Client: What surface does this nanobody cover?

Consultant: A patch of bacterial diaminobutyrate--2-oxoglutarate transaminase, made of a helix bearing acidic residues, a neighbouring strand and a long loop. Structures and outcomes alike are computed, so each verdict comes from a prediction rather than an assay.

Client: Here is the target: MAAGLATLRFIKEQELPERARLLGERLQHRLDALADRQDCIGDVRGLGLMVGVEIVDGREQPDRLGHIPASPRLAAQIQQECLKCGLILEVGGRHSSVIRFLPPLIITEEQVDEIIDRFSEAVQAAREALSC

And the starting nanobody: QVQLQESGGGLVQAGGSLRLSCAASGSISDAYLAGWYRQAPGKEREFVAAIKRHGITYYADSVKGRFTISRDNAKNTVYLQMNSLKPEDTAVYYCAVTDRGFSSETYWGQGTQVTVSS

Modelled complex:
Amino acid sequence: MAAGLATLRFIKEQELPERARLLGERLQHRLDALADRQDCIGDVRGLGLMVGVEIVDGREQPDRLGHIPASPRLAAQIQQECLKCGLILEVGGRHSSVIRFLPPLIITEEQVDEIIDRFSEAVQAAREALSC
Amino acid sequence: QVQLQESGGGLVQAGGSLRLSCAASGSISDAYLAGWYRQAPGKEREFVAAIKRHGITYYADSVKGRFTISRDNAKNTVYLQMNSLKPEDTAVYYCAVTDRGFSSETYWGQGTQVTVSS
């Protein structure tokens, strides 16, 4: 009982739900900016700090259903490059092409920026490795 | 839900120009991808052009250099400027918007006829 109550007070005192929203918006904004520079980044979507990034074959035109084809091979390579630099991300989604970010609730803005910097480097390395 | 209304179609001479508009009932600033498809008689619907939320564009090879897609988020409208039209561009043109979200639903307009006479 006491440990649970202290946890609830910490959550309220740190305003963790609002913090998760603001940092999640920063993470999504930074990923959106990366999507402007990298045609292999498709949709960016999230709820708080739970953010997913779709990896697509940006050289392909949209299909008959209005979607750019998924690139599970590139998503897997990006995950491997992330691991090399200490960034552990999940790959999931219907086509195994969505990279998911689940940073801890106490993450700082600087740490969000560092995560994205490492992710951006991993994307570039993965594209070079696959010549795409 | 997004409702889409195309306009700007019609009859035009080969070599002419048309500008199609697609008005959305809701904000398209959240749309992941907006674009145009066309379907000629006896053919399957084919991709024409698309624009991502942040401005990257895609064009079918058959229209590159002749067609230009753009969007005006303040007006919730997607445009297709079609120049140097050819008879083979004759088709019903459909606006399509793919929203952001876990479902990634694509919404389609009713279509507008474009006829290019020789």

Numbering is sequential along each chain, and the template is the best design so far. Binder R53 forms a salt bridge with target D32, S104 hydrogen-bonds through its backbone to target H67, and T106 bonds to the backbone of target L65. Is R53H+S104F+T106A a predicted gain, loss or neutral for binding?

Consultant: A loss. No reliable pose emerges. Losing the salt bridge or threonine's hydroxyl may matter, but the swaps cannot be separated.

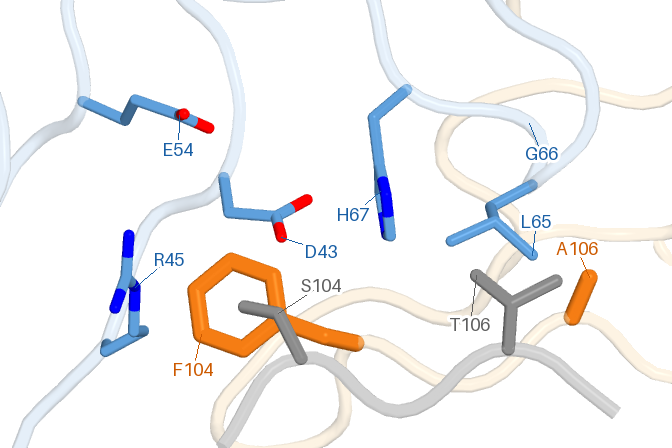
S104F+T106A near target L65, G66 and H67, with old side chains gray, new ones orange and target residues blue. Each close-up shows one of several predicted models, with close polar atoms joined by dashes; the description keeps to bonds found in a majority of the models.

Client: Binder K52 bonds to the backbone of target I41, while G101 grazes target D43 and R45. Does K52F+G101D leave predicted binding unchanged?

Consultant: No, it goes down, and the pose is uncertain. Phenylalanine cannot donate lysine's hydrogen bond, and aspartate might repel target D43.

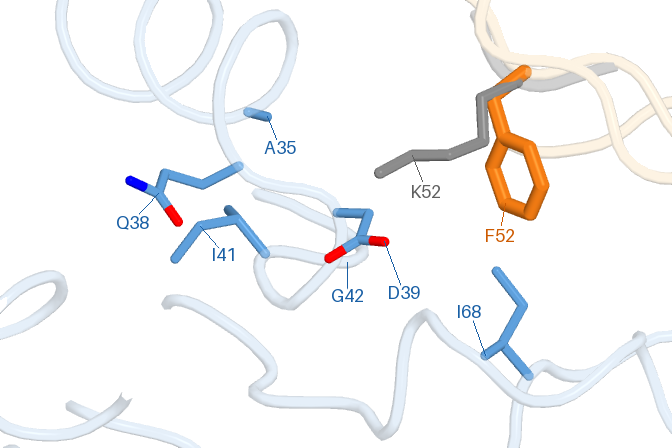
K52F, overlaid on the template's pose, near target D39, I41 and I68.

Client: Does T106K alone, replacing the threonine bonded to target L65, improve predicted binding?

Consultant: No, it makes it worse. With no dependable pose, I can only infer that a short hydroxyl suits that backbone better than a long, charged chain.

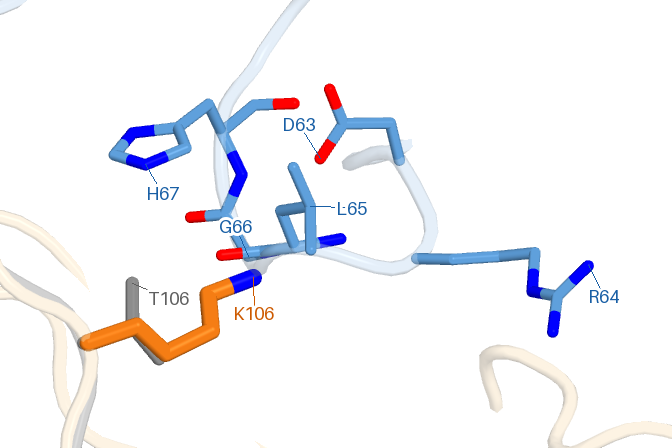
T106K, overlaid on the template's pose, near target R64, L65 and G66.

Client: Binder A34, in CDR1, has no consistent target contact. Is A34M expected to outperform the template?

Consultant: Yes, and it becomes the template. Methionine makes no consistent contact either, so contacts don't explain this. The position usually faces a nanobody's core, where better filling might steady CDR1.

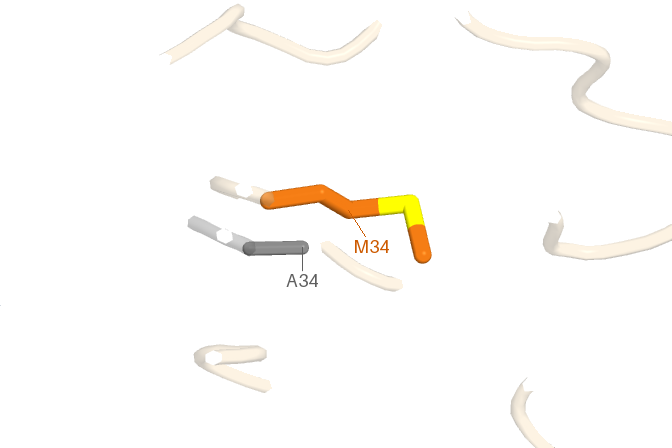
A34M, with no target residue close enough to draw.

Client: In CDR3, G101 now bonds through its backbone to target R45. How would you label G101Q?

Consultant: Neutral for predicted binding, so glycine stays. Glutamine lies against target E54 and H67 and bonds to the backbone of target I68, while binder F102 also meets target E54. These contacts may merely offset the lost bond.

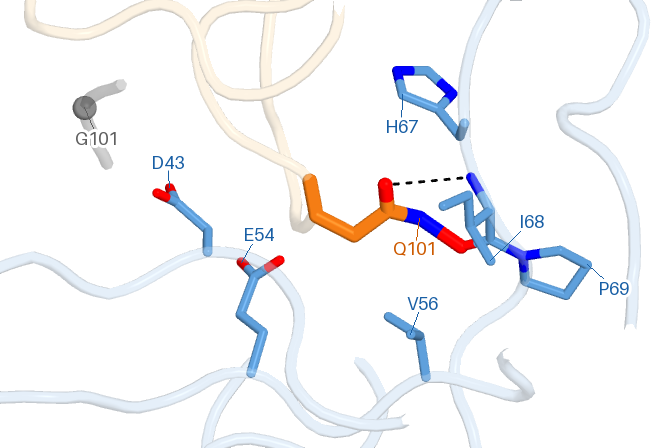
G101Q near target E54, H67 and I68, with the old binder overlaid on the new pose.

Client: Binder Y32 rests on target G42 and D43, and F102 on target R45 and G46. Does Y32H+F102Y leave modelled binding unchanged?

Consultant: Yes, roughly, so neither is kept. Histidine loses its hold, while tyrosine makes backbone bonds to target E54 and H67 and touches target V56, A70, H95 and S97. Elsewhere, binder A50 and D99 gain contacts as K52 and I56 lose theirs, suggesting an even trade.

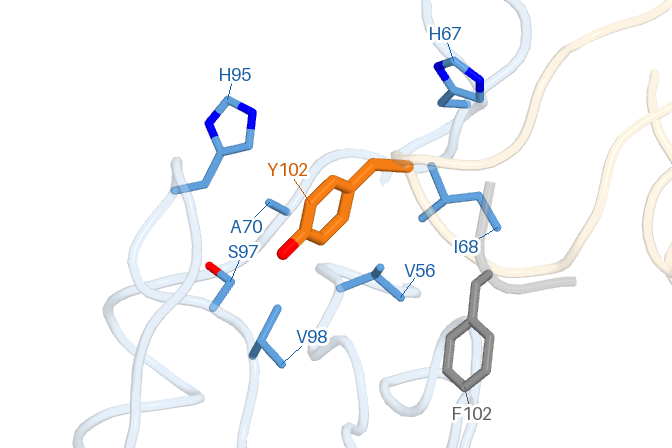
F102Y near target V56, H67 and H95, with the old binder overlaid on the new pose.

Client: Binder K52 holds the backbone of target I41, and S103 skims target R45. Does K52R+S103T improve predicted binding?

Consultant: Yes, and both carry forward. Arginine bonds to the backbones of target D39 and I41 and leans on target I68; threonine has no lasting contact. Binder A50 and Y58 also gain loop contacts. Arginine's extra hydrogen-bond donors plausibly help, though neither swap is isolated.

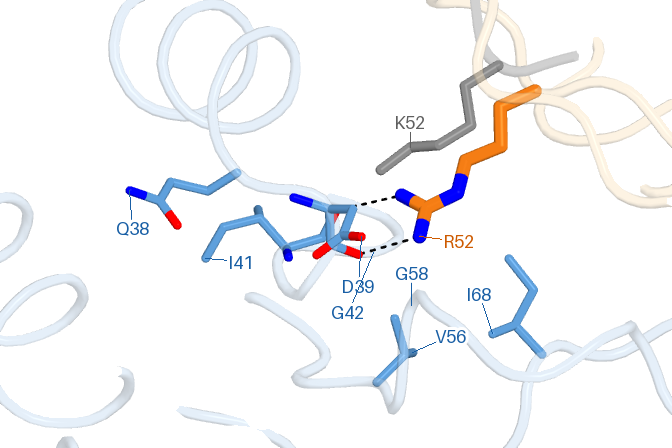
K52R near target D39, I41 and I68.

Client: Binder T98 bonds to the backbone of target G66, and G101's backbone to target D43. Is it fair to expect T98Y+G101Y to outperform the template?

Consultant: No, it is predicted to fall far short, with no trustworthy pose. Two large rings may crowd CDR3 where small residues let it approach closely.

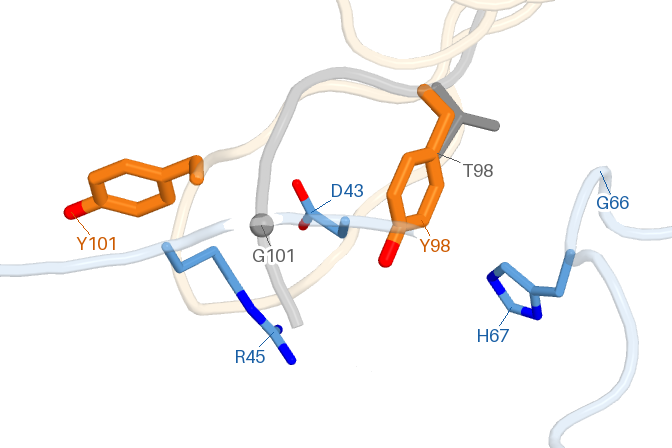
T98Y+G101Y near target D43, R45, G66 and H67.

Client: Binder L33 touches target P62. Binder Y58 bonds to the backbone of target G58 and covers target E60, Q61, P62 and I68, while binder G101 holds target D43. Is L33I+Y58I+G101Y a gain, loss or neutral?

Consultant: A large predicted loss. Binder I33 meets target I68, Y101 meets target E54, and I58 keeps only target Q61 and P62. Losing Y58's ring and hydroxyl could be costly, but G101Y, shared with the previous variant, is also suspect.

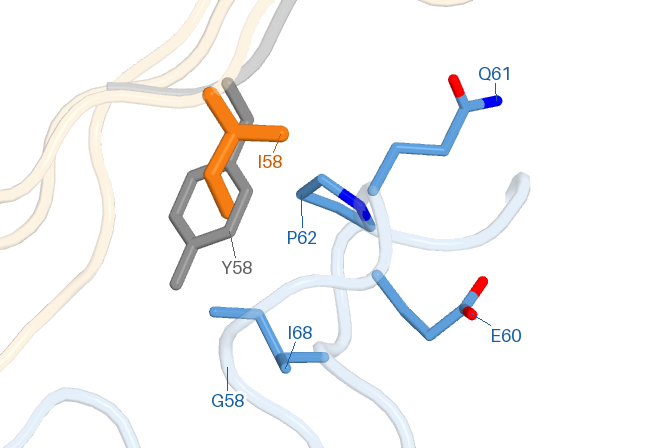
Y58I near target G58, E60, Q61, P62 and I68.

Client: Binder A50 sits against target P62, and F102 against target R45. Does A50D+F102V leave computed binding unchanged?

Consultant: No, it drops sharply, and the pose is unresolved. Burying a charge against proline, losing the aromatic ring, or both could be responsible.

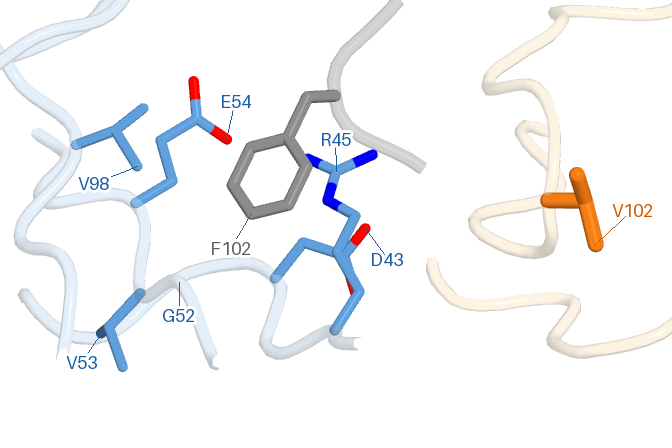
F102V, overlaid on the template's pose, near target D43, R45 and E54.

Client: Binder Y32 covers target G42 and D43, while L33 and A50 both touch target P62. Does Y32H+L33N+A50I improve predicted binding?

Consultant: No, it makes it much worse, leaving no reliable pose. Polar asparagine and bulkier isoleucine may spoil the fit around the proline, though histidine could contribute.

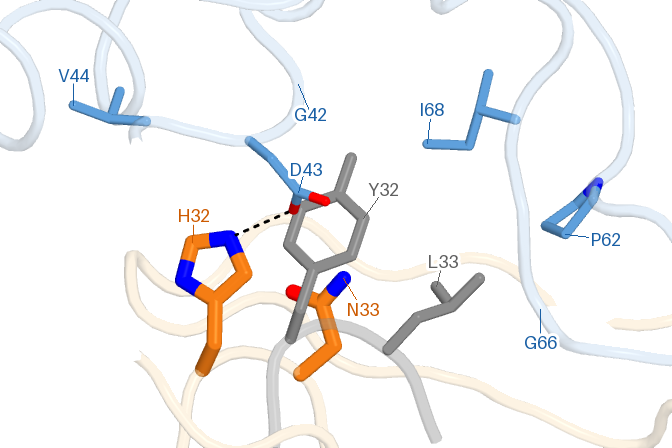
Y32H+L33N near target G42, D43 and P62.

Client: Binder R100 forms salt bridges with target D32 and D43 and bonds to the backbone of target V44. Would you say R100S outperforms the template?

Consultant: Yes, predicted binding improves, and this becomes the template. Serine simply hydrogen-bonds to target D43. Contacts alone don't explain the gain; perhaps a small residue lets CDR3 settle against the strand.

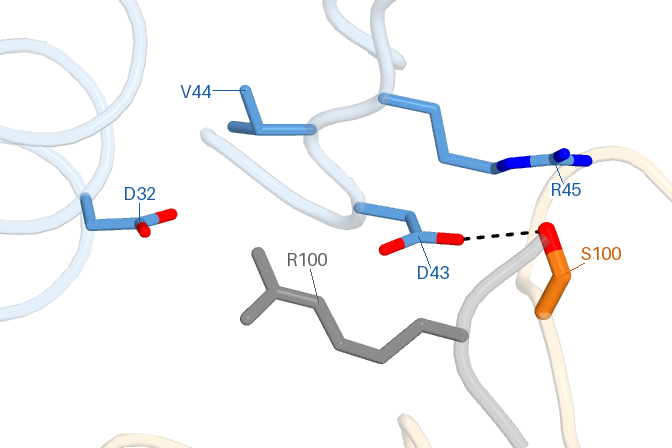
R100S near target D32, D43 and V44.

Client: Binder H54, in CDR2, bonds to target D32 and touches target A35 and D36. Binder D30 has no regular partner, and E105 brushes target H67. Which label fits D30S+H54N+E105D?

Consultant: A predicted gain, and all three are kept. Binder N54 bonds to target D36, S30 grazes target R45, and D105 still brushes target H67. A compact amide may suit the helix, or shedding a negative charge may suit this acidic patch; the credit is unresolved.

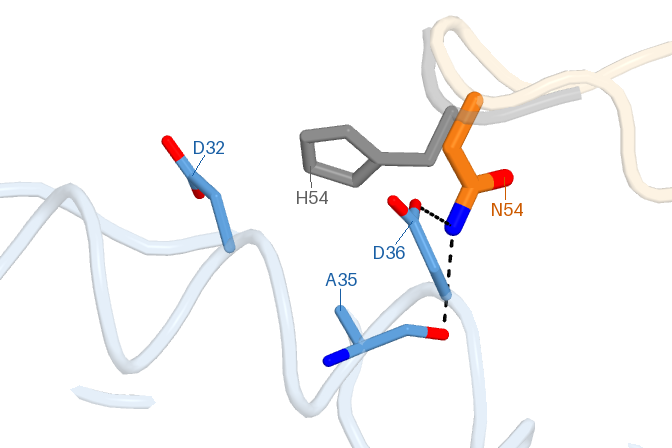
H54N near target D32, A35 and D36.

Client: Binder R52 holds target D39, I41 and I68. Binder F102 now nestles among target D43, V44, R45, G52, V53, E54 and V98. Does R52K+F102S leave predicted binding unchanged?

Consultant: No, it falls steeply. Lysine only skims arginine's partners, serine makes just a backbone bond to target H67, and binder D99 loses its bond to target R45. Both swaps may remove anchors.

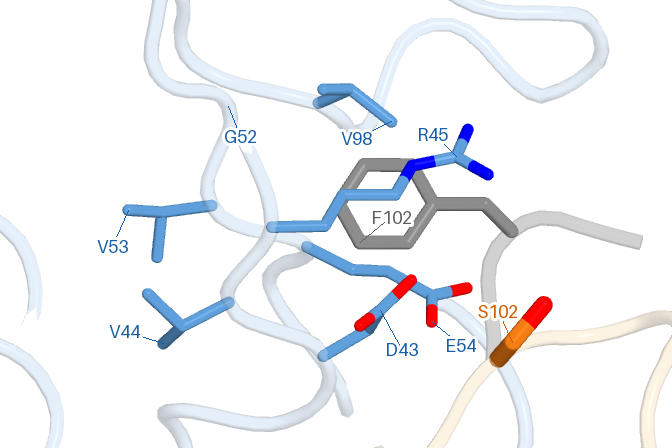
F102S near target R45, V53, E54 and V98.

Client: Does F102L alone, in that same niche on the strands, improve predicted binding?

Consultant: No, it worsens it. Leucine hardly reaches target R45. Binder S104 gains bonds to target D43 and R45, but binder R53 loses its salt bridge to target D43, and Y32 its contact with target I68. The site seems to need a broad ring beyond mere hydrophobicity, consistent with tyrosine's earlier tolerance.

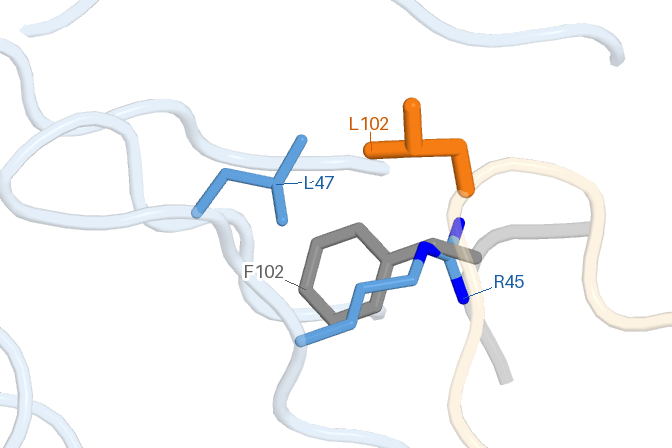
F102L near target R45 and L47, with the old binder overlaid on the new pose.

Client: Which design is best overall?

Consultant: The one carrying D30S+A34M+K52R+H54N+R100S+S103T+E105D, predicted to bind far better than the start, with a confidently modelled interface: QVQLQESGGGLVQAGGSLRLSCAASGSISSAYLMGWYRQAPGKEREFVAAIRRNGITYYADSVKGRFTISRDNAKNTVYLQMNSLKPEDTAVYYCAVTDSGFTSDTYWGQGTQVTVSS

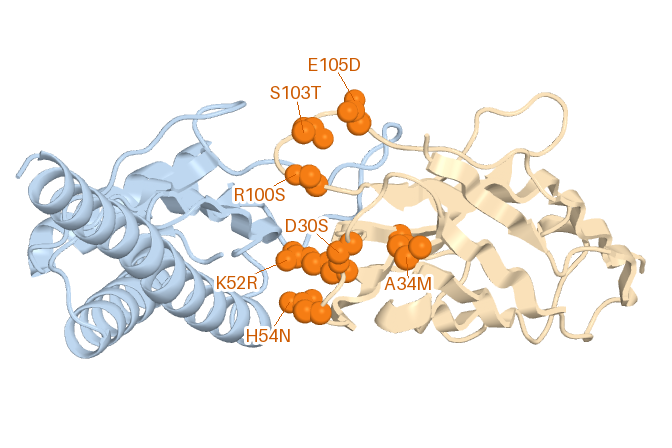
The final complex, with the target pale blue, the binder pale orange and side chains differing from the start as orange spheres.

Client: So what does this target want from a binder?

Consultant: The predictions favor hydrogen bonds to its exposed backbone, supplied by binder R52, the tyrosines Y37 and Y58, and the threonines T98 and T106. Around target P62, they favor the nonpolar surfaces of binder L33, F47, A50 and Y58. Against the strands, they favor small residues at binder 100 and 101, although glutamine is tolerated at 101, followed by an aromatic ring at 102. Binder N54 meets the helix, and M34 appears to help indirectly.

They argue against lysine at binder 106 and leucine at 102. Less certainly, since those swaps come in groups, they disfavor tyrosine at 98 or 101, removing the donors at 52 or 58, and putting polar or charged side chains against target P62.